Engineer: The target is a GntR family transcriptional regulator from Corynebacterium.

Target sequence: MEQLAASITASINIGILVPGVQLSEVALAQQYGVSRNTLREAFRLLARDGLVEHVPHRGVFVRTMTAHDLKDIYAYRRFVELGAITYAYSDAHRTLDCLRRMRVACDHGEAGMLAENWIDVGNANVDFHQAIVDFVGSAFLTRNARIALAQSRLAFLVHPNGNDVHSPFVKKNRYIVNLLATGEVAAAHDELSTYLDRAESINLKLVADGNEDSE

Starting minibinder: MSSSISEEDKKLLEILEKIENELADILIDLGEEKQIAKDNGDDEKYEKLKEEMKKLKAILRKLWKYMEEIENQ

Structure prediction before any mutation:
């Protein structure tokens, strides 16, 4: 059940199941080799996590983010990520693990840039920011940040091939982890603050442009 | 004020950014070795790595200052 929900989430993240698409119970049950009842339970988990939505009399759809949703998500991300980054060096082993994950995420994002694979760049960016939250060592924050980051990524999937919204952030991510490596936590915090302001502005513009194209 | 960075300065900044990233990667690796030394009770190695990391951090800060000067010419 939870493994099936994770597999569907992965399909959303790689752009196979795009925002606004209807999820066919018959087709997905056949694809994943599960009963329709098992699939409905996976949809319930995805709906709880805000990735899909039950539309009465029409079915289950990959959620489309509104400007209100994005402002709400970025409010959450500011409080959690800016707070969490100050926990860098609060636990030596956890900090080193998170720094390694941030370096790997930067490598994957840079490789995605060279390949012009914006889906890979976006997934690398999610991994980078998840590692920031994980400085705290809280399972509650880890789980809830994963949901918020997945939801913020849905806005980028409105225009998967026509919009390079991640590229300005690839260099910034590398600079943030470099600052953290030198112990410049206050500077990294301030760079992340500016980062989140810019990311929200870009996402809000993407949602506005996408709505105009849909009309 | 917007300043036009020369093509030579752009190439120099690209090289310096690569050096920055390599130095930061080394610093993270030294931090891991320093923690291993601490876990093993190897105080001599721990203090040596701490001092090497301090020197490397100072080099990185000088590099950042130089790169900022190039960008603001």
């Amino acid at each position: 059940m939870e493994q099936l929900a994770a597999s569907i989430t992965a399909s959303i993240n790689i752009g196979i199941l795009v925002p606004g698409v209807q999820l066919s119970e018959v087709a997905l049950a056949q694809q994943y080799g599960v009963s329709r009842n098992t699939l409905r339970e996976a949809f319930r988990l995805l709906a709880r996590d805000g990735l899909v939505e039950h539309v009465p009399h029409r079915g289950v759809f990959v959620r489309t983010m509104t400007a209100h949703d994005l402002k709400d998500i970025y409010a959450y991300r500011r409080f959690v990520e800016l707070g969490a980054i100050t926990y860098a060096y609060s636990d030596a082993h956890r900090t080193l693990d998170c720094l390694r994950r941030m370096r790997v995420a930067c490598d994957h994002g840079e490789a995605g840039m060279l390949a012009e694979n914006w889906i890979d760049v976006g997934n690398a960016n999610v991994d980078f920011h998840q590692a920031i939250v994980d400085f705290v060592g809280s399972a509650f924050l880890t789980r809830n940040a994963r949901i918020a980051l997945a939801q913020s990524r849905l806005a980028f999937l409105v225009h998967p091939n026509g919009n390079d919204v991640h590229s300005p952030f690839v260099k910034k991510n590398r600079y943030i982890v470099n600052l953290l490596a030198t112990g410049e936590v206050a500077a990294a915090h301030d760079e992340l603050s500016t980062y989140l302001d810019r990311a929200e502005s870009i996402n809000l513009k993407l949602v506005a442009d996408g709505n105009e194209d849909s009309e | 004020m917007s300043s036009s960075i020369s093509e030579e300065d752009k190439k120099l900044l690209e090289i310096l950014e690569k050096i920055e990233n390599e130095l930061a990667d080394i610093l993270i690796d030294l931090g891991e070795e320093k923690q291993i030394a601490k876990d093993n009770g190897d105080d001599e190695k721990y203090e040596k790595l701490k001092e090497e990391m301090k020197k490397l951090k100072a080099i990185l800060r000088k590099l950042w200052k130089y790169m900022e000067e190039i960008e603001n010419q």

Analyst: All structures and binding outcomes here are computed, not measured.

Engineer: Is complex formation favoured or disfavoured by L60M/W64F?

Analyst: Favoured, in the prediction, so this becomes the working design. On the binder's second helix, Met60 meets target Thr182 as leucine did, and Phe64 covers the same target residues as tryptophan: Tyr175, Asn178, Leu179 and Thr182. Binder Arg61 gains packing against target Glu184, while binder Leu27 loosens. The smaller ring may fit better, but either replacement could be responsible.

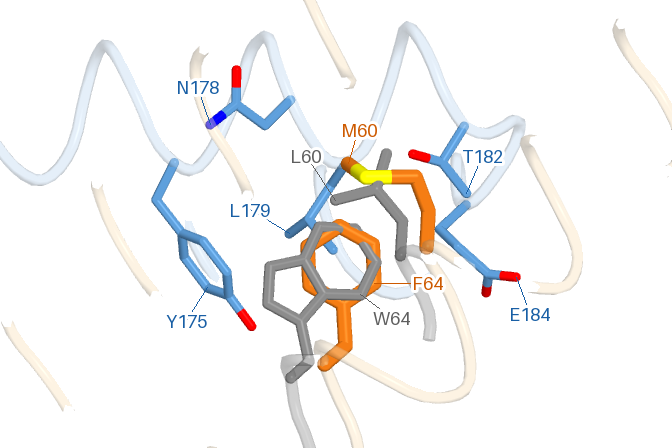
L60M/W64F near target Tyr175, Leu179 and Thr182, with old side chains gray, new ones orange and target residues blue. Here and below, any dashes link polar atoms that lie close in one sampled model; only those that persist from model to model count as bonds in the text.

Engineer: Is the effect of I19K/E20Q on affinity positive, negative, or null?

Analyst: Positive, as modelled, and both join the working design. On the binder's first helix, position 19 has no lasting target contact before or after, and Gln20 keeps glutamate's hydrogen bond and packing with target Asn178. These unchanged contacts don't explain the gain.

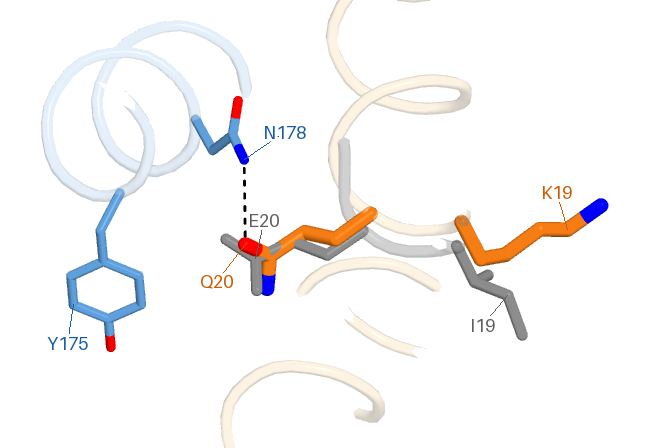
I19K/E20Q with target Tyr175 and Asn178.

Engineer: Q20S/A24T: keep or toss, binding-wise?

Analyst: Toss; predicted binding worsens. Binder Ser20 still hydrogen-bonds to target Asn178 but stops packing against it. Binder Thr24 keeps alanine's contact with that asparagine and adds a hydrogen bond, which apparently doesn't make up for losing glutamine's reach.

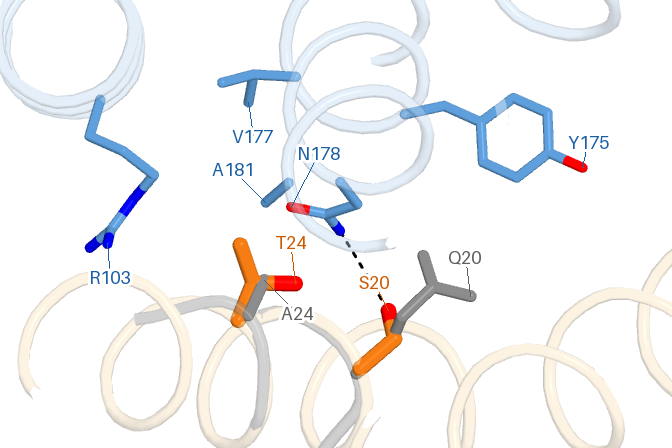
Q20S/A24T with target Asn178 and Ala181.

Engineer: Does D25M/D29Y favour or disfavour the complex?

Analyst: It strongly disfavours it in the prediction, leaving no reliable binding arrangement. In the working design, Asp25 packs against target Arg103 and shares a backbone hydrogen bond with it, while Asp29 supplies a salt bridge. Removing both negative charges beside that arginine is a plausible cause.

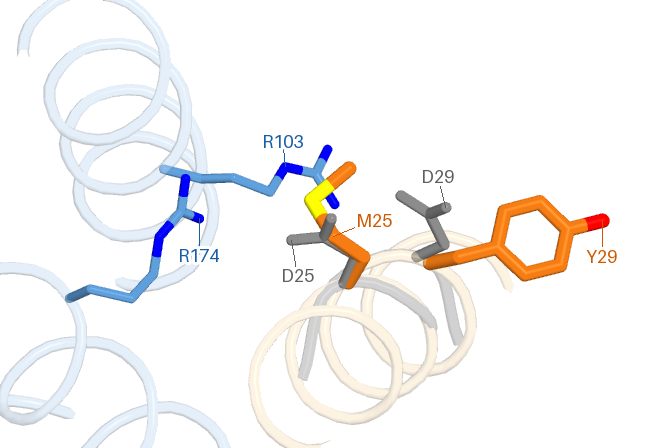
D25M/D29Y overlaid on the earlier pose, with target Arg103 and Arg174.

Engineer: Is D25E/F64L positive, negative, or null for affinity?

Analyst: Negative, as computed. Binder Glu25 forms a salt bridge with target Arg103 in place of the backbone hydrogen bond. Binder Leu64 only grazes target Tyr175 and Leu179, so losing the ring's broad coverage may be the cost.

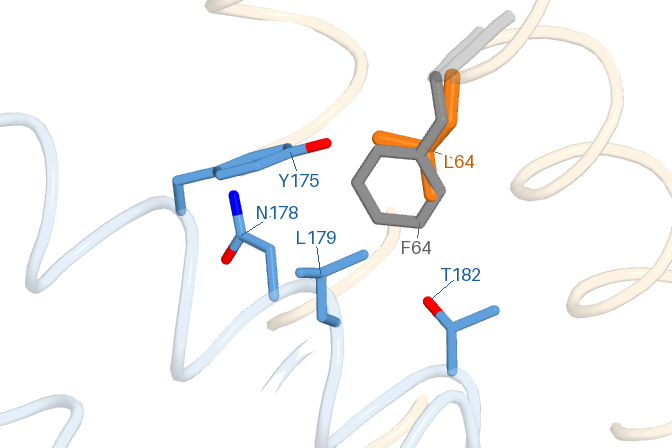
F64L with target Tyr175, Asn178, Leu179 and Thr182.

Engineer: Keep or toss N21D/Q35F?

Analyst: Toss; modelled binding worsens sharply. Binder Asp21 retains the contacts with target Arg174 and Asn178, and binder Phe35 those with target His93 and Leu96. The damage may be indirect: binder Gln20 lets go of Asn178, and binder Asp25 loses its hydrogen bond with target Arg103.

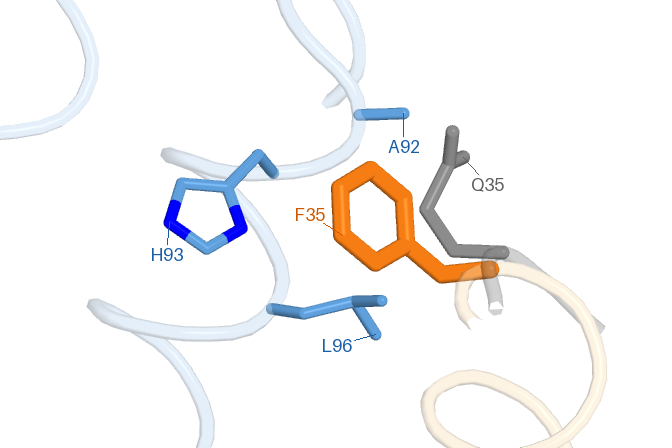
Q35F with target Ala92, His93 and Leu96.

Engineer: Is complex formation favoured or disfavoured by Q20S/F64W?

Analyst: Disfavoured, by prediction. Binder Ser20 hardly reaches target Asn178. Binder Trp64 covers the same patch as phenylalanine, but binder Arg61 stops packing against target Glu184. That packing appeared when phenylalanine came in, suggesting the larger ring affects its neighbour.

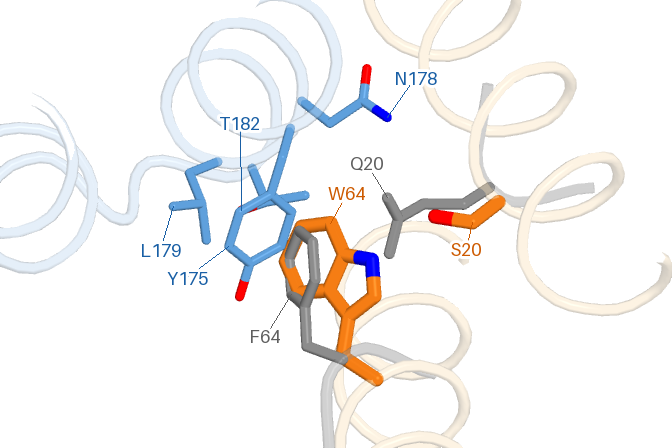
Q20S/F64W with target Tyr175, Asn178, Leu179 and Thr182.

Engineer: What sign does the effect of D25G/F64L on affinity take?

Analyst: Negative, and the predicted drop is large. Binder Gly25 scarcely meets target Arg103, and binder Asp29 loses its salt bridge there. Binder Leu64 keeps only target Tyr175 and Leu179, while binder Arg61 loses its hydrogen bond to the target's Thr182 backbone. Glycine's flexibility may also unsettle the first helix.

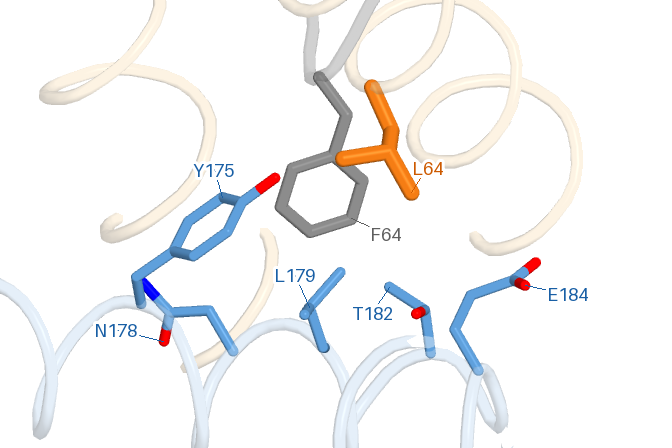
F64L with target Tyr175, Leu179, Thr182 and Glu184.

Engineer: D25Y/L27I: keep or toss?

Analyst: Toss; binding is expected to weaken. Binder Tyr25 preserves aspartate's contacts with target Arg103, though without the complementary charge, which may matter. Binder Ile27 brushes only target Ala181, where leucine also brushed Thr182, and binder Phe64 loses that threonine too.

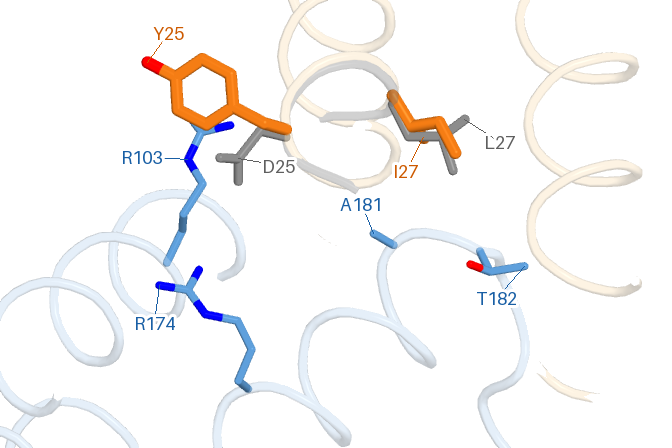
D25Y/L27I with target Arg103, Arg174, Ala181 and Thr182.

Engineer: Is the complex favoured or disfavoured by D25L/R61K?

Analyst: Heavily disfavoured, with no dependable placement predicted. The working design's Arg61 both hydrogen-bonds to the backbone of target Thr182 and forms a salt bridge with target Glu184. Lysine keeps the charge but may not span both partners, and leucine removes an acid beside target Arg103.

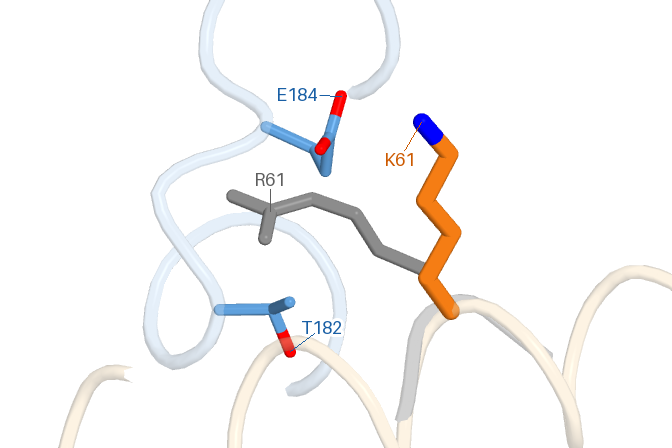
R61K overlaid on the earlier pose, with target Thr182 and Glu184.

Engineer: Is the effect of M60L/F64R positive, negative, or null?

Analyst: Strongly negative for computed affinity. Binder Leu60 still meets target Thr182. Binder Arg64 lies against target Tyr175 and Leu179, adding a hydrogen bond to Thr182 and a salt bridge with Glu184. However, both it and binder Ala24 lose their packing on target Asn178. New polar links seem a poor trade for the nonpolar ring.

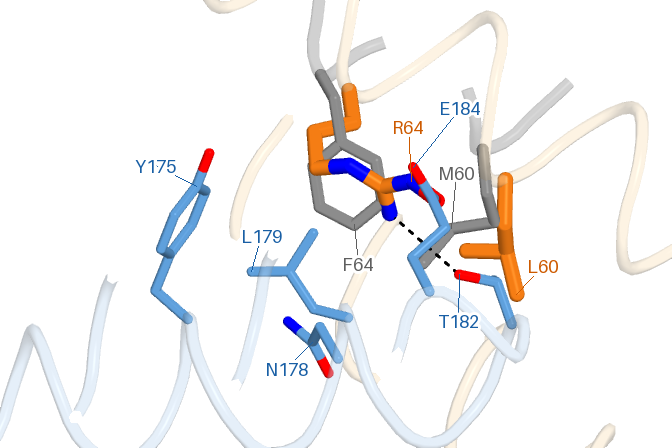
M60L/F64R with target Tyr175, Leu179, Thr182 and Glu184.

Engineer: Binding-wise, keep or toss D25S/K57G?

Analyst: Toss; predicted binding is far worse, and the binder's position becomes uncertain. Serine removes the charge facing target Arg103, and glycine deletes the side chain that rested on target Thr182. Both also tend to destabilize helices, which could contribute.

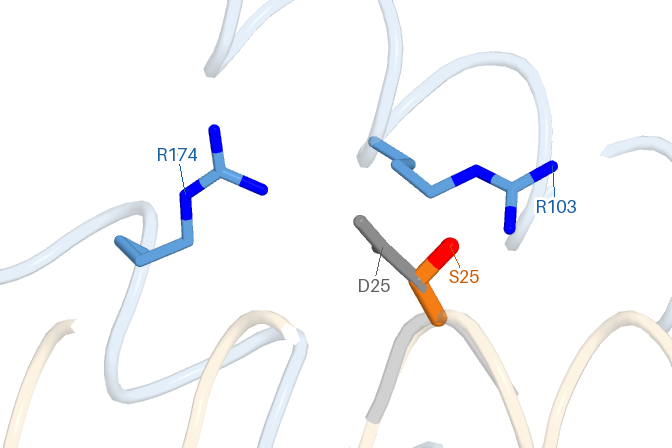
D25S overlaid on the earlier pose, with target Arg103 and Arg174.

Engineer: Does E17D/M60V favour or disfavour complex formation?

Analyst: It disfavours it, as modelled. Binder Asp17 loses glutamate's faint contact with target Lys171. Binder Val60 still meets target Thr182, but binder Gln20 stops packing on target Asn178. Both new residues suit helices less well, a possible explanation.

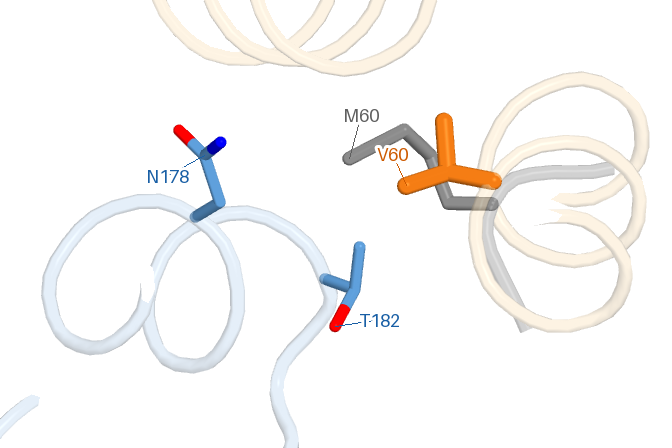
M60V with target Asn178 and Thr182.

Engineer: Is A24Y/G31H positive, negative, or null for affinity?

Analyst: Very negative, and the prediction finds no trustworthy complex. In the working design, Ala24 sits against target Asn178 and Gly31 just reaches target Leu96. Rings at these small positions probably crowd the first helix off the target.

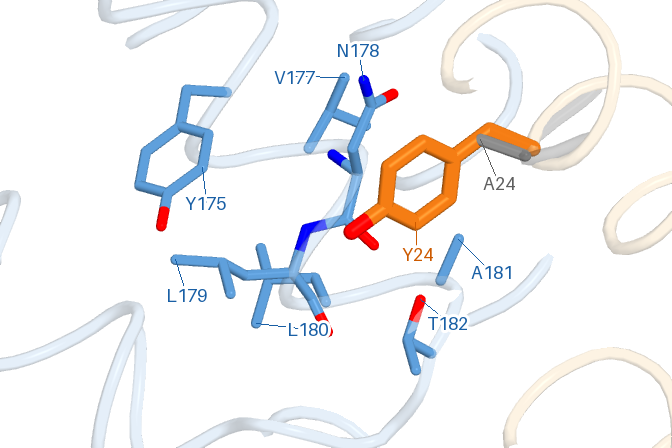
A24Y overlaid on the earlier pose, with target Val177, Asn178 and Ala181.

Engineer: R61Y/F64L: keep or toss?

Analyst: Toss; computed binding falls steeply, with no well-defined pose. Tyrosine cannot reproduce binder Arg61's salt bridge with target Glu184, and leucine offers less surface to the target patch around Leu179. Together they probably undo the second helix's hold.

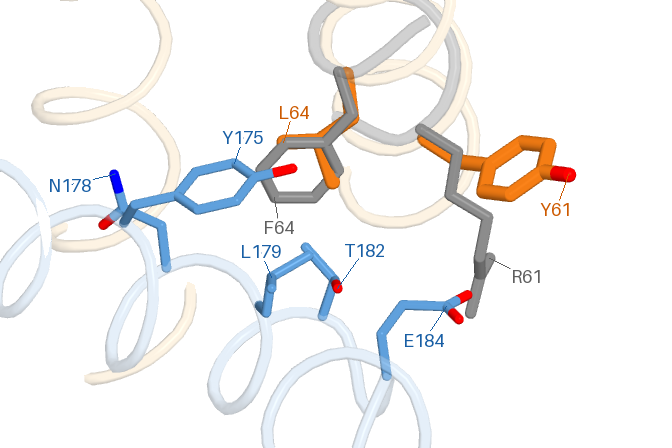
R61Y/F64L with target Tyr175, Leu179, Thr182 and Glu184.

Engineer: Is complex formation favoured or disfavoured by G31D/Q35F?

Analyst: Greatly disfavoured, and the predicted arrangement is too uncertain to read. Binder Gly31 and Gln35 both lie by target Leu96, so aspartate may force a charge against a nonpolar side chain. Yet Q35F also appears in an earlier large loss, so either could be to blame.

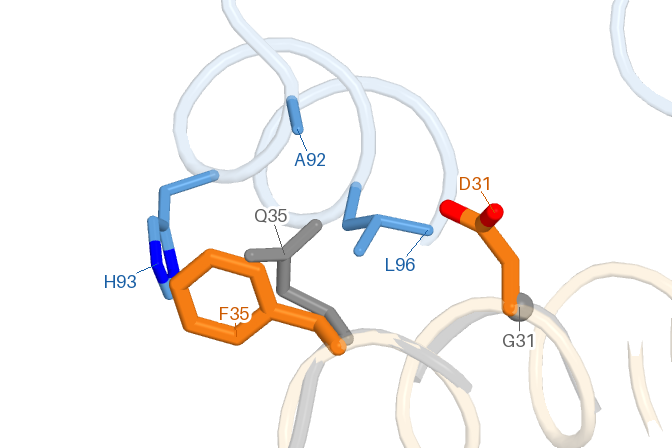
G31D/Q35F overlaid on the earlier pose, with target Ala92, His93 and Leu96.

Engineer: Is the effect of R61F/F64Y on affinity positive, negative, or null?

Analyst: Negative, by a wide predicted margin. Binder Phe61 holds none of arginine's contacts with target Thr182 and Glu184. Binder Tyr64 packs against and hydrogen-bonds to target Tyr175 but leaves the rest of the patch, and binder Gln20 releases target Asn178. An aromatic ring alone appears insufficient.

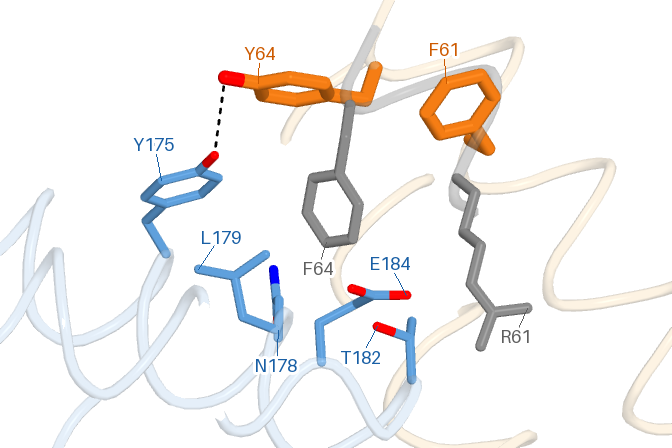
R61F/F64Y with target Tyr175, Asn178, Thr182 and Glu184.

Engineer: Which design comes out best overall?

Analyst: The one carrying I19K/E20Q/L60M/W64F. It is predicted to bind far better than the start, with a confidently modelled interface.

Final sequence: MSSSISEEDKKLLEILEKKQNELADILIDLGEEKQIAKDNGDDEKYEKLKEEMKKLKAIMRKLFKYMEEIENQ

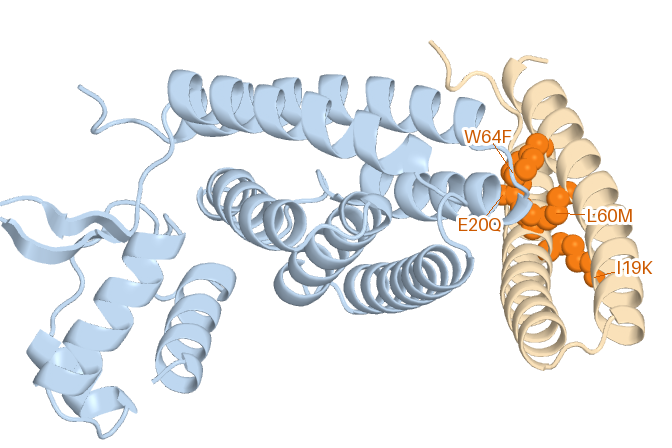
The final complex, target pale blue and binder pale orange, with the I19K/E20Q/L60M/W64F side chains as orange spheres.

Engineer: What does this target want from a binder?

Analyst: Replacements always come in pairs here, so individual preferences are inferences. On the binder's second helix, the predictions favour Phe64 across target Tyr175, Asn178, Leu179 and Thr182, long side chains like Lys57 and Met60 against that threonine, and Arg61 linking its backbone to target Glu184.

On the binder's first helix, they favour the amides Gln20 and Asn21 and a small Ala24 around target Asn178, with acidic Asp25 and Asp29 facing target Arg103. Binder Ile28, never varied, supplies nonpolar packing on target Leu99, Arg103 and Ala181, while binder Gln35 and Asp39 meet target His93.

The predictions argue against bulk at binder positions 24 and 31, shortening Gln20, replacing Asp25 or Arg61, phenylalanine at 35, and leucine or more polar side chains at 64. They favour preserving close packing over trading it for an extra hydrogen bond or salt bridge.